Mutating a minibinder against an N-acetyltransferase

The target was an N-acetyltransferase, or possibly one domain of it: MQNEAKASKPYVRLATRKDTFELAPRLRQEDVEEVFHSSGMPPELALRFSLAVSNIAYAVVWRGQVIALFGIAGQLTWGEEGATGFPWMLASEELPLIRKSFLRECRGYVEGWLEAHDELEGYAWAENQVHIQWLRWLGFTIDPPVPFGINDQPFQRFYLRKEDHHV

The starting binder was a 66-residue minibinder: MRLFRNLTPDEREEFDEALDEALEEVREELREFAASSSSGGRETFQEIYDIMREFYRELEEYLESR

Predicted structure:
């Protein structure tokens, strides 16, 4: 009988630089294209940059593998109180397989971030519908597409204000 | 396009250390930008991504000069 790791539930831990090496070659194509259209960076550099500029970043681990990295950059890291936080997430194609567990966990992180920031904001590539659907499930408002990034691709601003948020 | 090429372990370590230093400089630039910014929004995100694009271009030139 083969001895395989039993992955019953995902867990979250603090991200490390090594996690970027593990996730980058397995990033879902929609996220690869999104980071390219926004910044022109390849996946590993985009992940390294996201970790480096974040207040805090996490790895989602499932079945012994990193399947997502996420975190928040914001003006608090840069010395401003009560400002805007910039959450981000980049994931493999396996993230939807843990949708229920991860969505509940994500709502907890969003709640915590709204305690520290007045507003959460970002831009998602309009064709990355998996990402946009997660943002909707988390309660973000999604604006119509605007040109953004290096190729003026359609990106949709997403935001969530503390005063508009309900549990 | 010269993104990543096959690096020896010593070259990778040198690259990683240079990247860490560059990212710290970017963090400082973002801190200064945020301190002068009145709000978030599209203008803020465009500036962040402009910084990222310039950083990437400089990294590419560094790798070519080795």
């Amino acid at each position: 009988m083969q001895n395989e790791a039993k992955a019953s539930k995902p867990y979250v831990r603090l991200a490390t630089r090594k996690d970027t090496f593990e996730l980058a070659p397995r990033l879902r194509q929609e996220d690869v294209e999104e980071v390219f259209h926004s910044s022109g960076m390849p996946p590993e550099l985009a992940l390294r940059f996201s970790l480096a500029v974040s207040n805090i970043a996490y790895a989602v681990v499932w079945r012994g593998q990193v399947i997502a990295l996420f975190g928040i950059a914001g003006q608090l890291t840069w010395g401003e109180e009560g400002a805007t936080g910039f959450p981000w997430m980049l994931a493999s194609e396996e993230l939807p397989l843990i949708r229920k567990s991860f969505l509940r966990e994500c709502r907890g992180y969003v709640e915590g971030w709204l305690e520290a920031h007045d507003e959460l904001e970002g831009y998602a590539w309009a064709e990355n519908q998996v990402h946009i659907q997660w943002l909707r499930w988390l309660g973000f408002t999604i604006d119509p597409p605007v040109p953004f990034g290096i190729n003026d691709q359609p990106f949709q601003r997403f935001y969530l204000r503390k005063e508009d948020h309900h549990v | 396009m010269r993104l990543f090429r096959n690096l020896t372990p010593d070259e990778r370590e040198e690259f990683d250390e240079a990247l860490d230093e560059a990212l710290e400089e970017v963090r400082e630039e973002l801190r200064e930008f945020a301190a002068s910014s009145s709000s978030g929004g599209r203008e803020t995100f465009q500036e962040i991504y402009d910084i990222m694009r310039e950083f990437y271009r400089e990294l590419e030139e560094y790798l070519e000069s080795r």

The target's site included a helical stretch with Leu45, Arg48, Phe49 and Ala52, the neighboring Ser38 to Pro42 segment, and strands bearing Phe86, Tyr123 and Phe148. The binder met it with two helices and their loops. All structures and binding changes here were computed by a predictive model, and none was measured. Each trial was compared with the best design so far, which I call the template.

Trial 1. Binder Met52 to Ala and Arg53 to His. Methionine had touched target Ser39, Met41 and Phe49, while arginine lay against target Ser39 and Ile150 and hydrogen-bonded to the Ser38 backbone. Predicted effect on the target: a large improvement, so this became the template. Alanine kept only Phe49, and histidine moved the hydrogen bond to the Ser39 backbone. Shorter side chains may have let the second helix sit closer, though neither mutation could be credited alone.

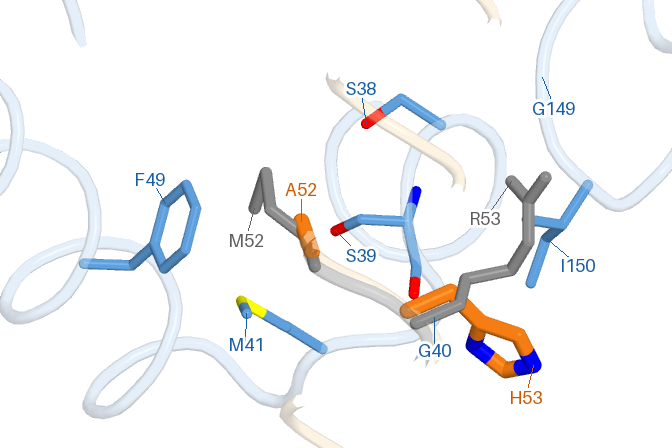
Arg53 to His and Met52 to Ala near target Ser39, Met41, Phe49 and Ile150, with old side chains gray, new ones orange and target residues blue. In every panel, a dashed line is a polar contact in that particular model; the text counts only contacts that most of the models share.

Trial 2. Binder Arg42 to Phe. Arginine had rested on target Tyr123 and Phe148, with hydrogen bonds to Tyr123 and the Pro147 backbone. This left predicted affinity about as it was, and the template stayed. The ring kept both aromatic neighbors and added target Val146, perhaps offsetting the lost hydrogen bonds in this setting.

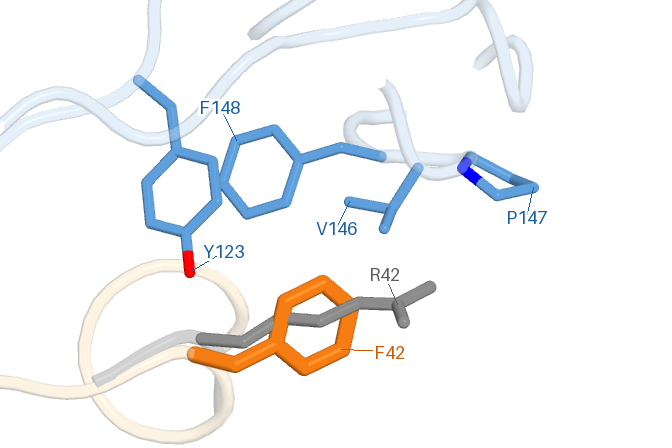
Arg42 to Phe beside target Tyr123, Val146, Pro147 and Phe148.

Trial 3. Binder Leu23 to Arg. Leucine had nestled against target Arg48, Phe49 and Ala52. The way I see it, this was a large loss for predicted binding, and it was dropped. The model could not place the binder reliably. A positive charge probably suited neither the greasy patch nor the target's nearby arginine.

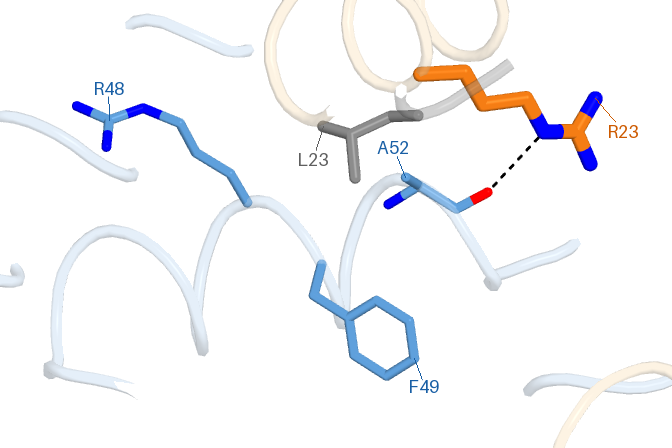
Leu23 to Arg by target Arg48, Phe49 and Ala52.

Trial 4. Binder Ala34 to Pro and Phe45 to Tyr. Alanine had grazed target Gln75, and phenylalanine had covered target Phe86, Glu121, Gly122, Tyr123 and Phe148. Predicted binding went down sharply, so neither was kept. Proline still grazed Gln75, and tyrosine lost Glu121. Either a proline straining the helix or a hydroxyl crowding the aromatic patch could have been responsible.

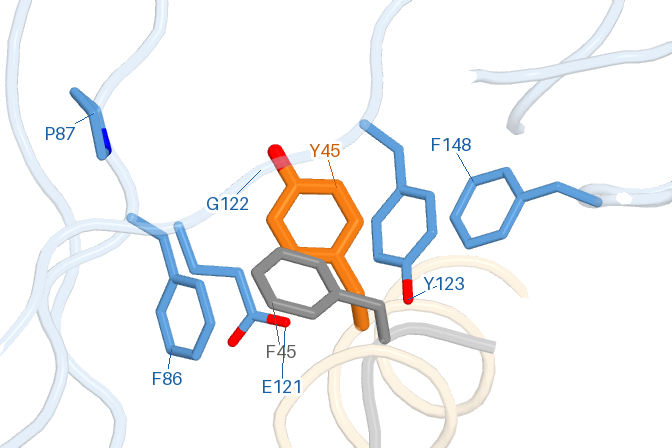
Phe45 to Tyr among target Phe86, Glu121, Tyr123 and Phe148.

Trial 5. Binder Ala35 to Val and Phe55 to Val. Alanine had no steady partner, while phenylalanine leaned on target Phe49. The model's verdict was a large impairment, and the template stood. Val35 only brushed target Trp78, and Val55 hardly reached target Met41. Losing the ring's reach was a plausible cause, as was valine's poor fit in helices.

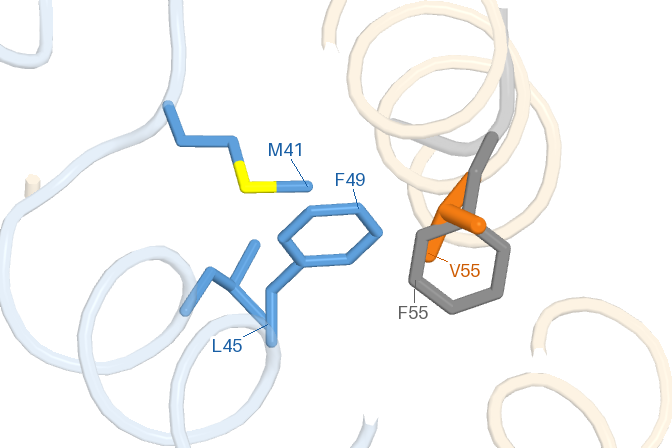
Phe55 to Val near target Met41, Leu45 and Phe49.

Trial 6. Binder Glu14 to Val and Phe45 to Leu. Glutamate had made no lasting target contact, and phenylalanine lay across target Phe86, Glu121 to Tyr123, and Phe148. The pair improved predicted affinity and became the template. Val14 also stayed clear of the target. Leucine kept target Phe86, Gly122 and Tyr123, while binder Thr44 reached Phe86 and binder Gln46 reached Phe148. I suspect the smaller hydrophobe let its neighbors settle in, but it was not tested alone.

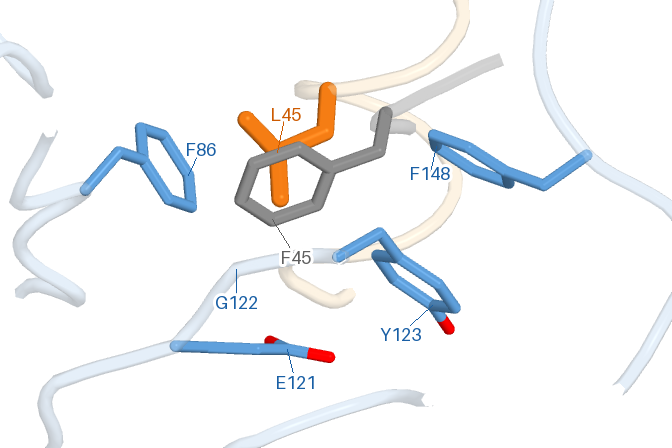
Phe45 to Leu against target Phe86, Gly122 and Tyr123.

Trial 7. Binder Arg42 to Tyr and Ala52 to Ile. Arginine had met target Tyr123, Phe148 and the Pro147 backbone, and alanine sat against target Met41 and Phe49. I read the prediction as a heavy loss for binding, and both were discarded. The new residues kept the same partners, but binder Leu30 and Leu59 lost target Val53 and Leu45, respectively. Bulk at position 52 may have shifted the helices, though tyrosine could have shared the blame.

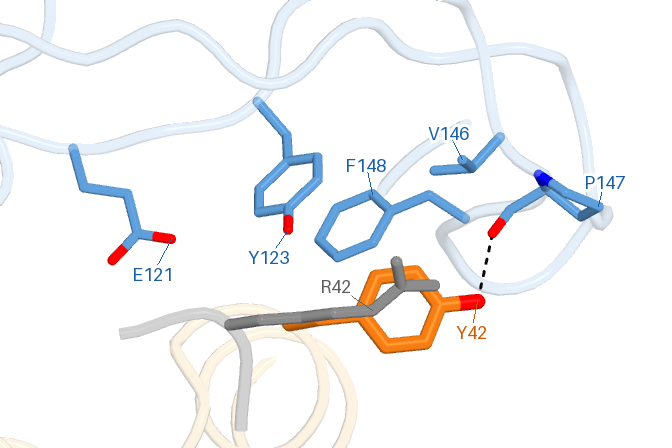
Arg42 to Tyr beside target Tyr123, Pro147 and Phe148.

Trial 8. Binder Phe4 to Leu and Phe55 to Tyr. Phe4 had touched target Glu44, and Phe55 had skimmed target Met41 and Leu45. Modelled binding fell a long way, leaving the template unchanged. Leu4 switched to target Leu45, which binder Leu3 no longer touched, and Tyr55 found no steady partner. Either a smaller hydrophobe or a more polar ring might have loosened this end of the interface.

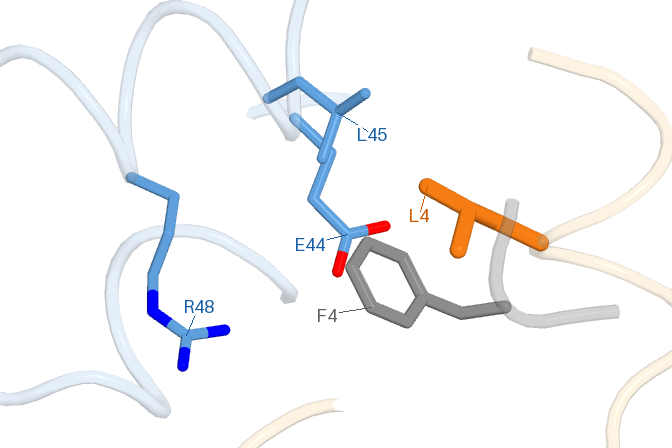
Phe4 to Leu near target Glu44, Leu45 and Arg48.

Trial 9. Binder Thr44 to Met and His53 to Ile. Threonine had touched target Phe86, while histidine met target Ser39 and Ile150 and hydrogen-bonded to the Ser39 backbone. On the target, the prediction was a probable wash, so neither was adopted. Methionine added target Trp78, isoleucine kept its neighbors without the hydrogen bond, and binder Arg42 lost its contacts. Gains and losses may have cancelled.

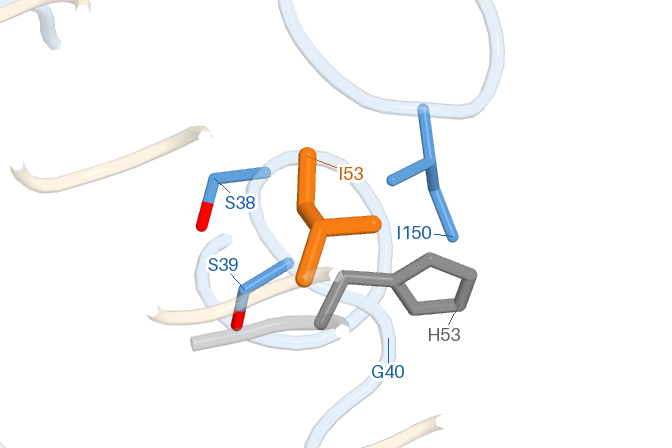
His53 to Ile by target Ser39 and Ile150.

Trial 10. Binder Gly41 to Tyr. This loop glycine had lightly touched target Phe86 and Glu121. The mutation greatly weakened predicted affinity and was set aside. No trustworthy binding arrangement emerged. The turn probably lacked room for a ring, or needed backbone angles that glycine adopts most easily.

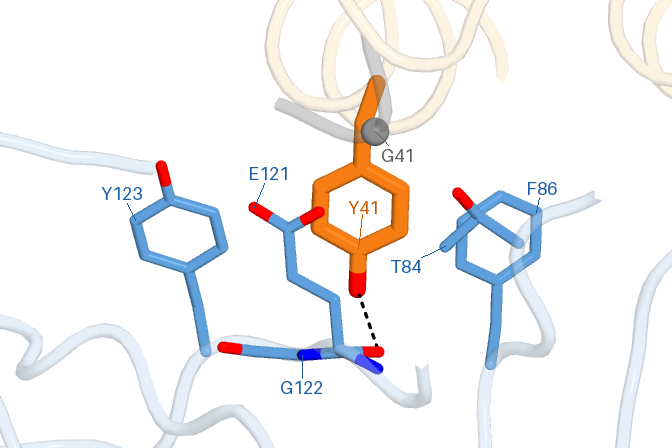
Gly41 to Tyr near target Phe86 and Glu121.

Trial 11. Binder Leu19 to Phe. Leucine had lain against target Leu45 and Arg48. As I see it, this was a gain for predicted binding, and it became the template. The binder shifted, with the ring meeting target Arg48, Phe49 and Ala52 while binder Phe4 and Phe15 covered target Leu45. Broader hydrophobic packing apparently outweighed the lost salt bridge between binder Arg12 and target Glu44.

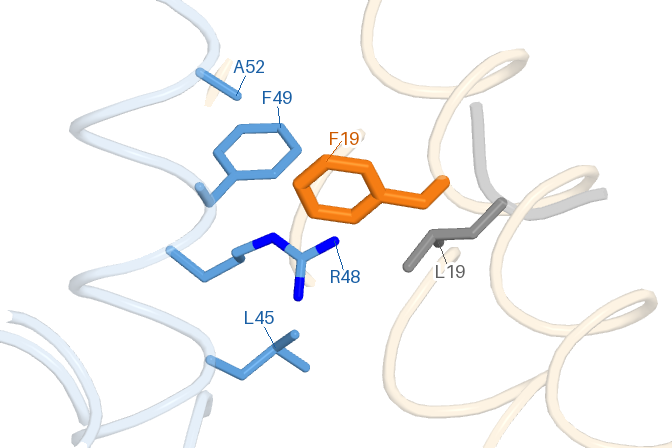
Leu19 to Phe by target Leu45, Arg48, Phe49 and Ala52, with the old binder laid onto the new pose.

Trial 12. Binder Ala52 to Met, restoring the original residue. Alanine had fitted against target Met41 and Phe49. Computed binding went down steeply, and alanine stayed. Methionine added target Ser39, but binder Leu30 lost target Gly74. Together with trials 1 and 7, this suggested a tight spot where a larger side chain acted as a wedge.

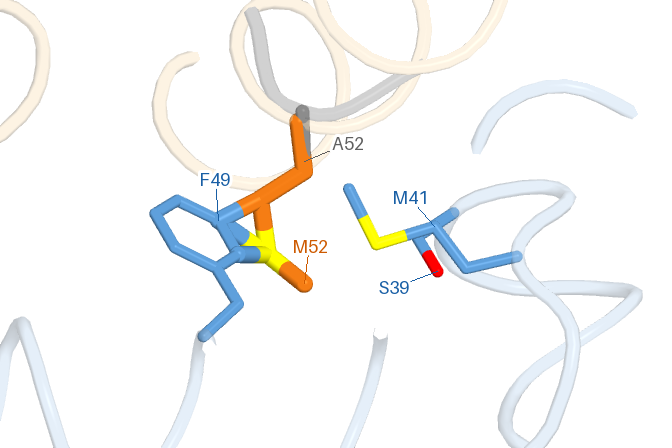
Ala52 to Met among target Ser39, Met41 and Phe49.

Trial 13. Binder Ala52 to Met and Phe55 to Tyr. Alanine had contacted target Met41 and Phe49, and phenylalanine target Met41 and Leu45. The predicted result was a severe impairment, so the template held. Methionine again reached target Ser39, tyrosine moved to target Phe49, and binder Val26 and Leu30 lost contacts despite new salt bridges elsewhere. Methionine alone had already been costly, leaving tyrosine's part unclear.

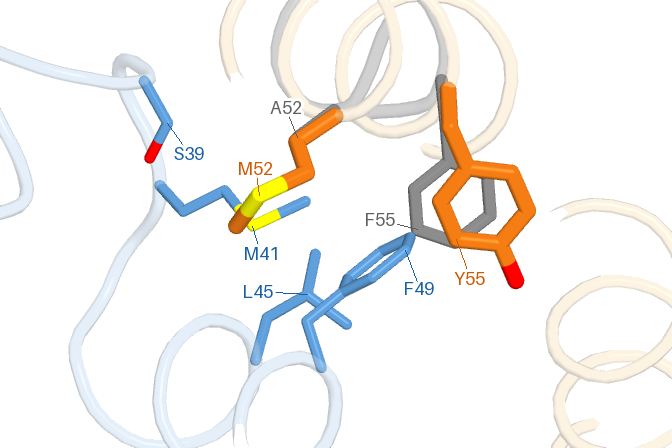
Ala52 to Met and Phe55 to Tyr near target Ser39, Met41, Leu45 and Phe49.

Trial 14. Binder Phe4 to Leu, by itself. In this template the ring spanned target Phe21, Glu44, Leu45 and Arg48. Predicted affinity weakened considerably, and phenylalanine was retained. Leucine reached only target Leu45, the binder moved, and binder Phe19 left target Phe49 and Ala52. Salt bridges formed, including binder Asp16 to target Arg48, but seemingly could not replace the aromatic anchor.

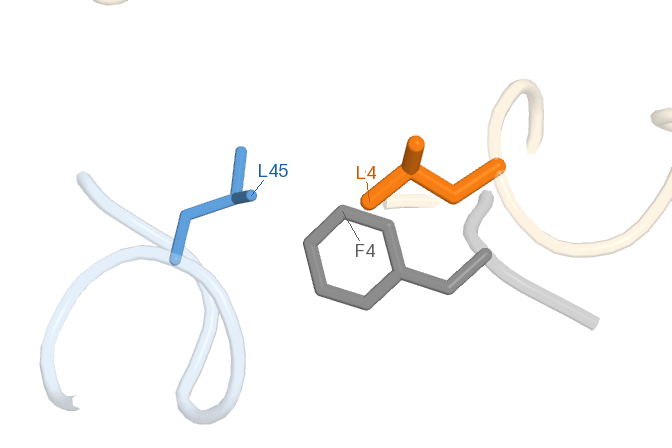
Phe4 to Leu beside target Leu45, with the old binder laid onto the new pose.

Trial 15. Binder Phe4 to Leu and Val26 to Ser. The ring had covered target Phe21, Glu44, Leu45 and Arg48, and valine had touched target Phe49 and Val53. To my eye, the prediction was a major loss for binding, and the pair was dropped. The binder shifted again, leucine held only target Leu45, and serine scarcely reached target Phe49. Leu4 could have explained this without any effect from serine.

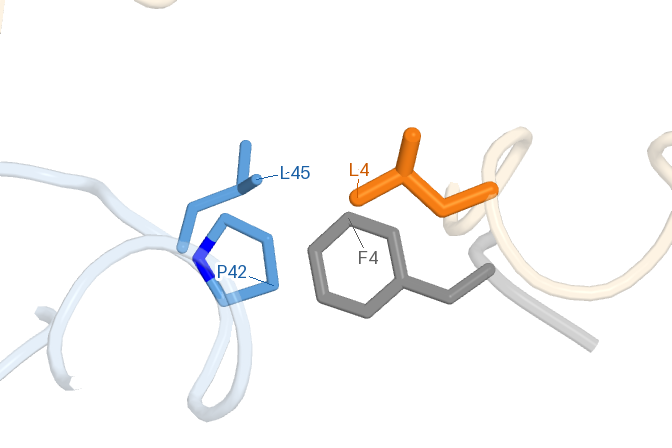
Phe4 to Leu near target Pro42 and Leu45, with the old binder laid onto the new pose.

Trial 16. Binder Val26 to Ser and Gly41 to Ala. Valine had rested on target Phe49 and Val53, and glycine's backbone had hydrogen-bonded to target Glu121. Expected binding dropped sharply, so neither was kept. Serine lost steady contact, alanine pressed against target Phe86 and Glu121 without the hydrogen bond, and the binder moved, taking its Leu30 off target Phe86. Lost hydrophobic packing, a crowded turn or both could have been at fault.

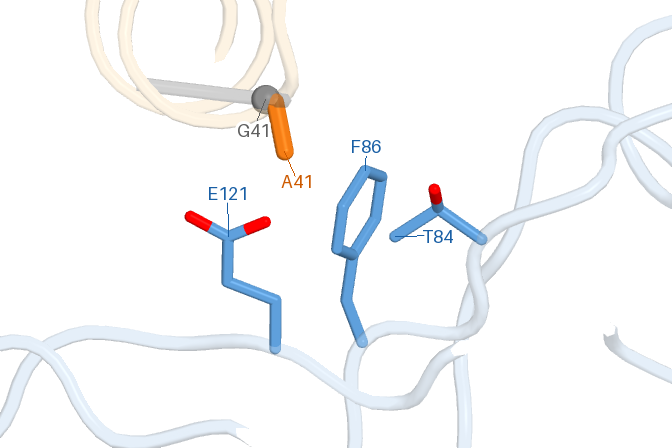
Gly41 to Ala by target Thr84, Phe86 and Glu121.

Trial 17. Binder Ala35 to Glu. Alanine had no consistent target partner. The model called it a probable wash, and the template remained. Glutamate found no partner either, presumably leaving its charge in solvent.

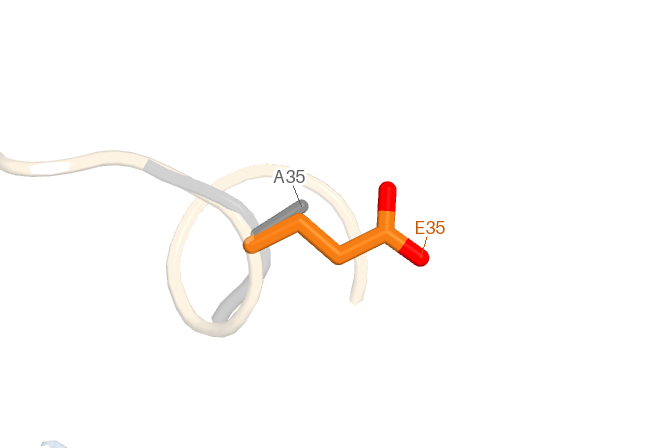
Ala35 to Glu, with no target residue close enough to be drawn.

Trial 18. Binder Arg27 to Lys. Arginine had only brushed target Ala52. The swap markedly weakened predicted affinity and was not kept. Lysine settled against that same alanine, and binder Leu30 lost target Gly74. These contacts did not explain so large a drop.

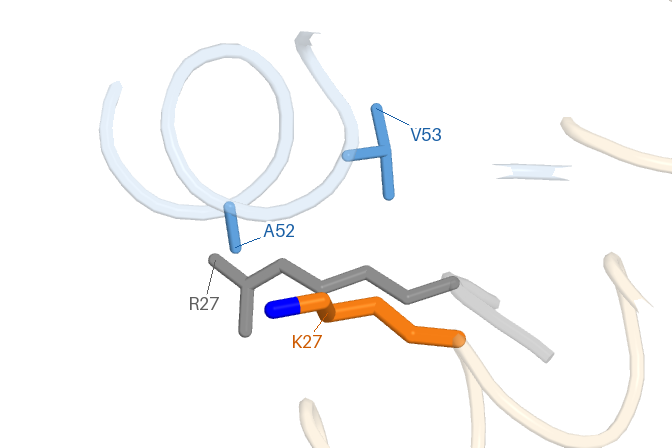
Arg27 to Lys near target Ala52 and Val53, with the old binder laid onto the new pose.

Trial 19. Binder Arg42 to Phe, now on the newer template. Arginine had lain along target Tyr123, Val146 and Phe148 and hydrogen-bonded to the Pro147 backbone. I took the prediction as a large loss for binding, and arginine stayed. The ring kept Tyr123 and Phe148 but lost Val146 and the hydrogen bond. In trial 2 it had gained Val146, which may explain why the same mutation was tolerated there.

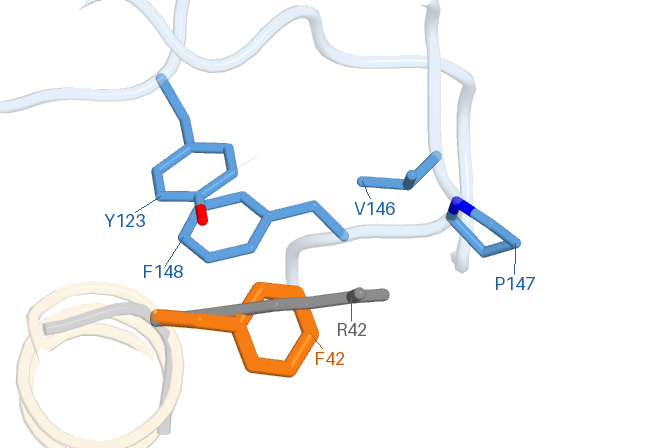
Arg42 to Phe against target Tyr123, Val146, Pro147 and Phe148.

The best design came from trial 11 and carried Glu14 to Val, Leu19 to Phe, Phe45 to Leu, Met52 to Ala and Arg53 to His. It was confidently modelled and predicted to bind far better than the start: MRLFRNLTPDEREVFDEAFDEALEEVREELREFAASSSSGGRETLQEIYDIAHEFYRELEEYLESR

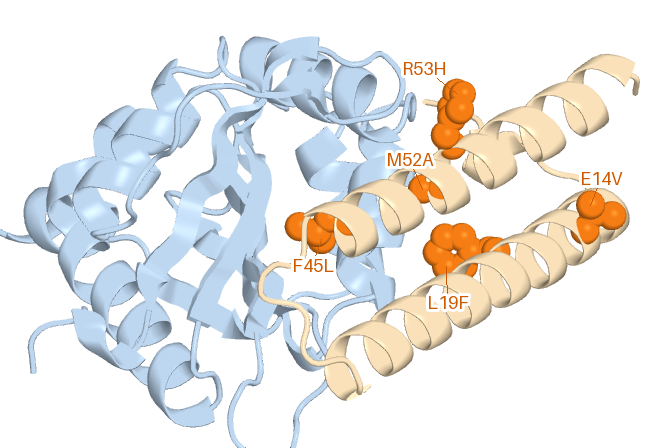
The whole final complex, with the target pale blue, the binder pale orange and side chains that differ from the start as orange spheres.

For this target, the predictions favored a broad hydrophobic face over extra salt bridges. Against the target helix bearing Leu45, Arg48 and Phe49, they favored phenylalanines at binder positions 4 and 19 and leucine at 23. Binder position 52, facing target Met41 and Phe49, did best with a small alanine. Near target Phe86, Tyr123 and Phe148, the preferred binder residues were glycine at 41, a hydrogen-bonding arginine at 42 and leucine at 45.

The support for binder Leu45, Val26 and Phe55 came only from paired mutations, and binder positions 35, 44 and 53 appeared to allow some variation. The predictions argued against a positive charge at binder position 23, bulk at 41 or 52, a smaller side chain at 4 and, for unclear reasons, lysine at 27.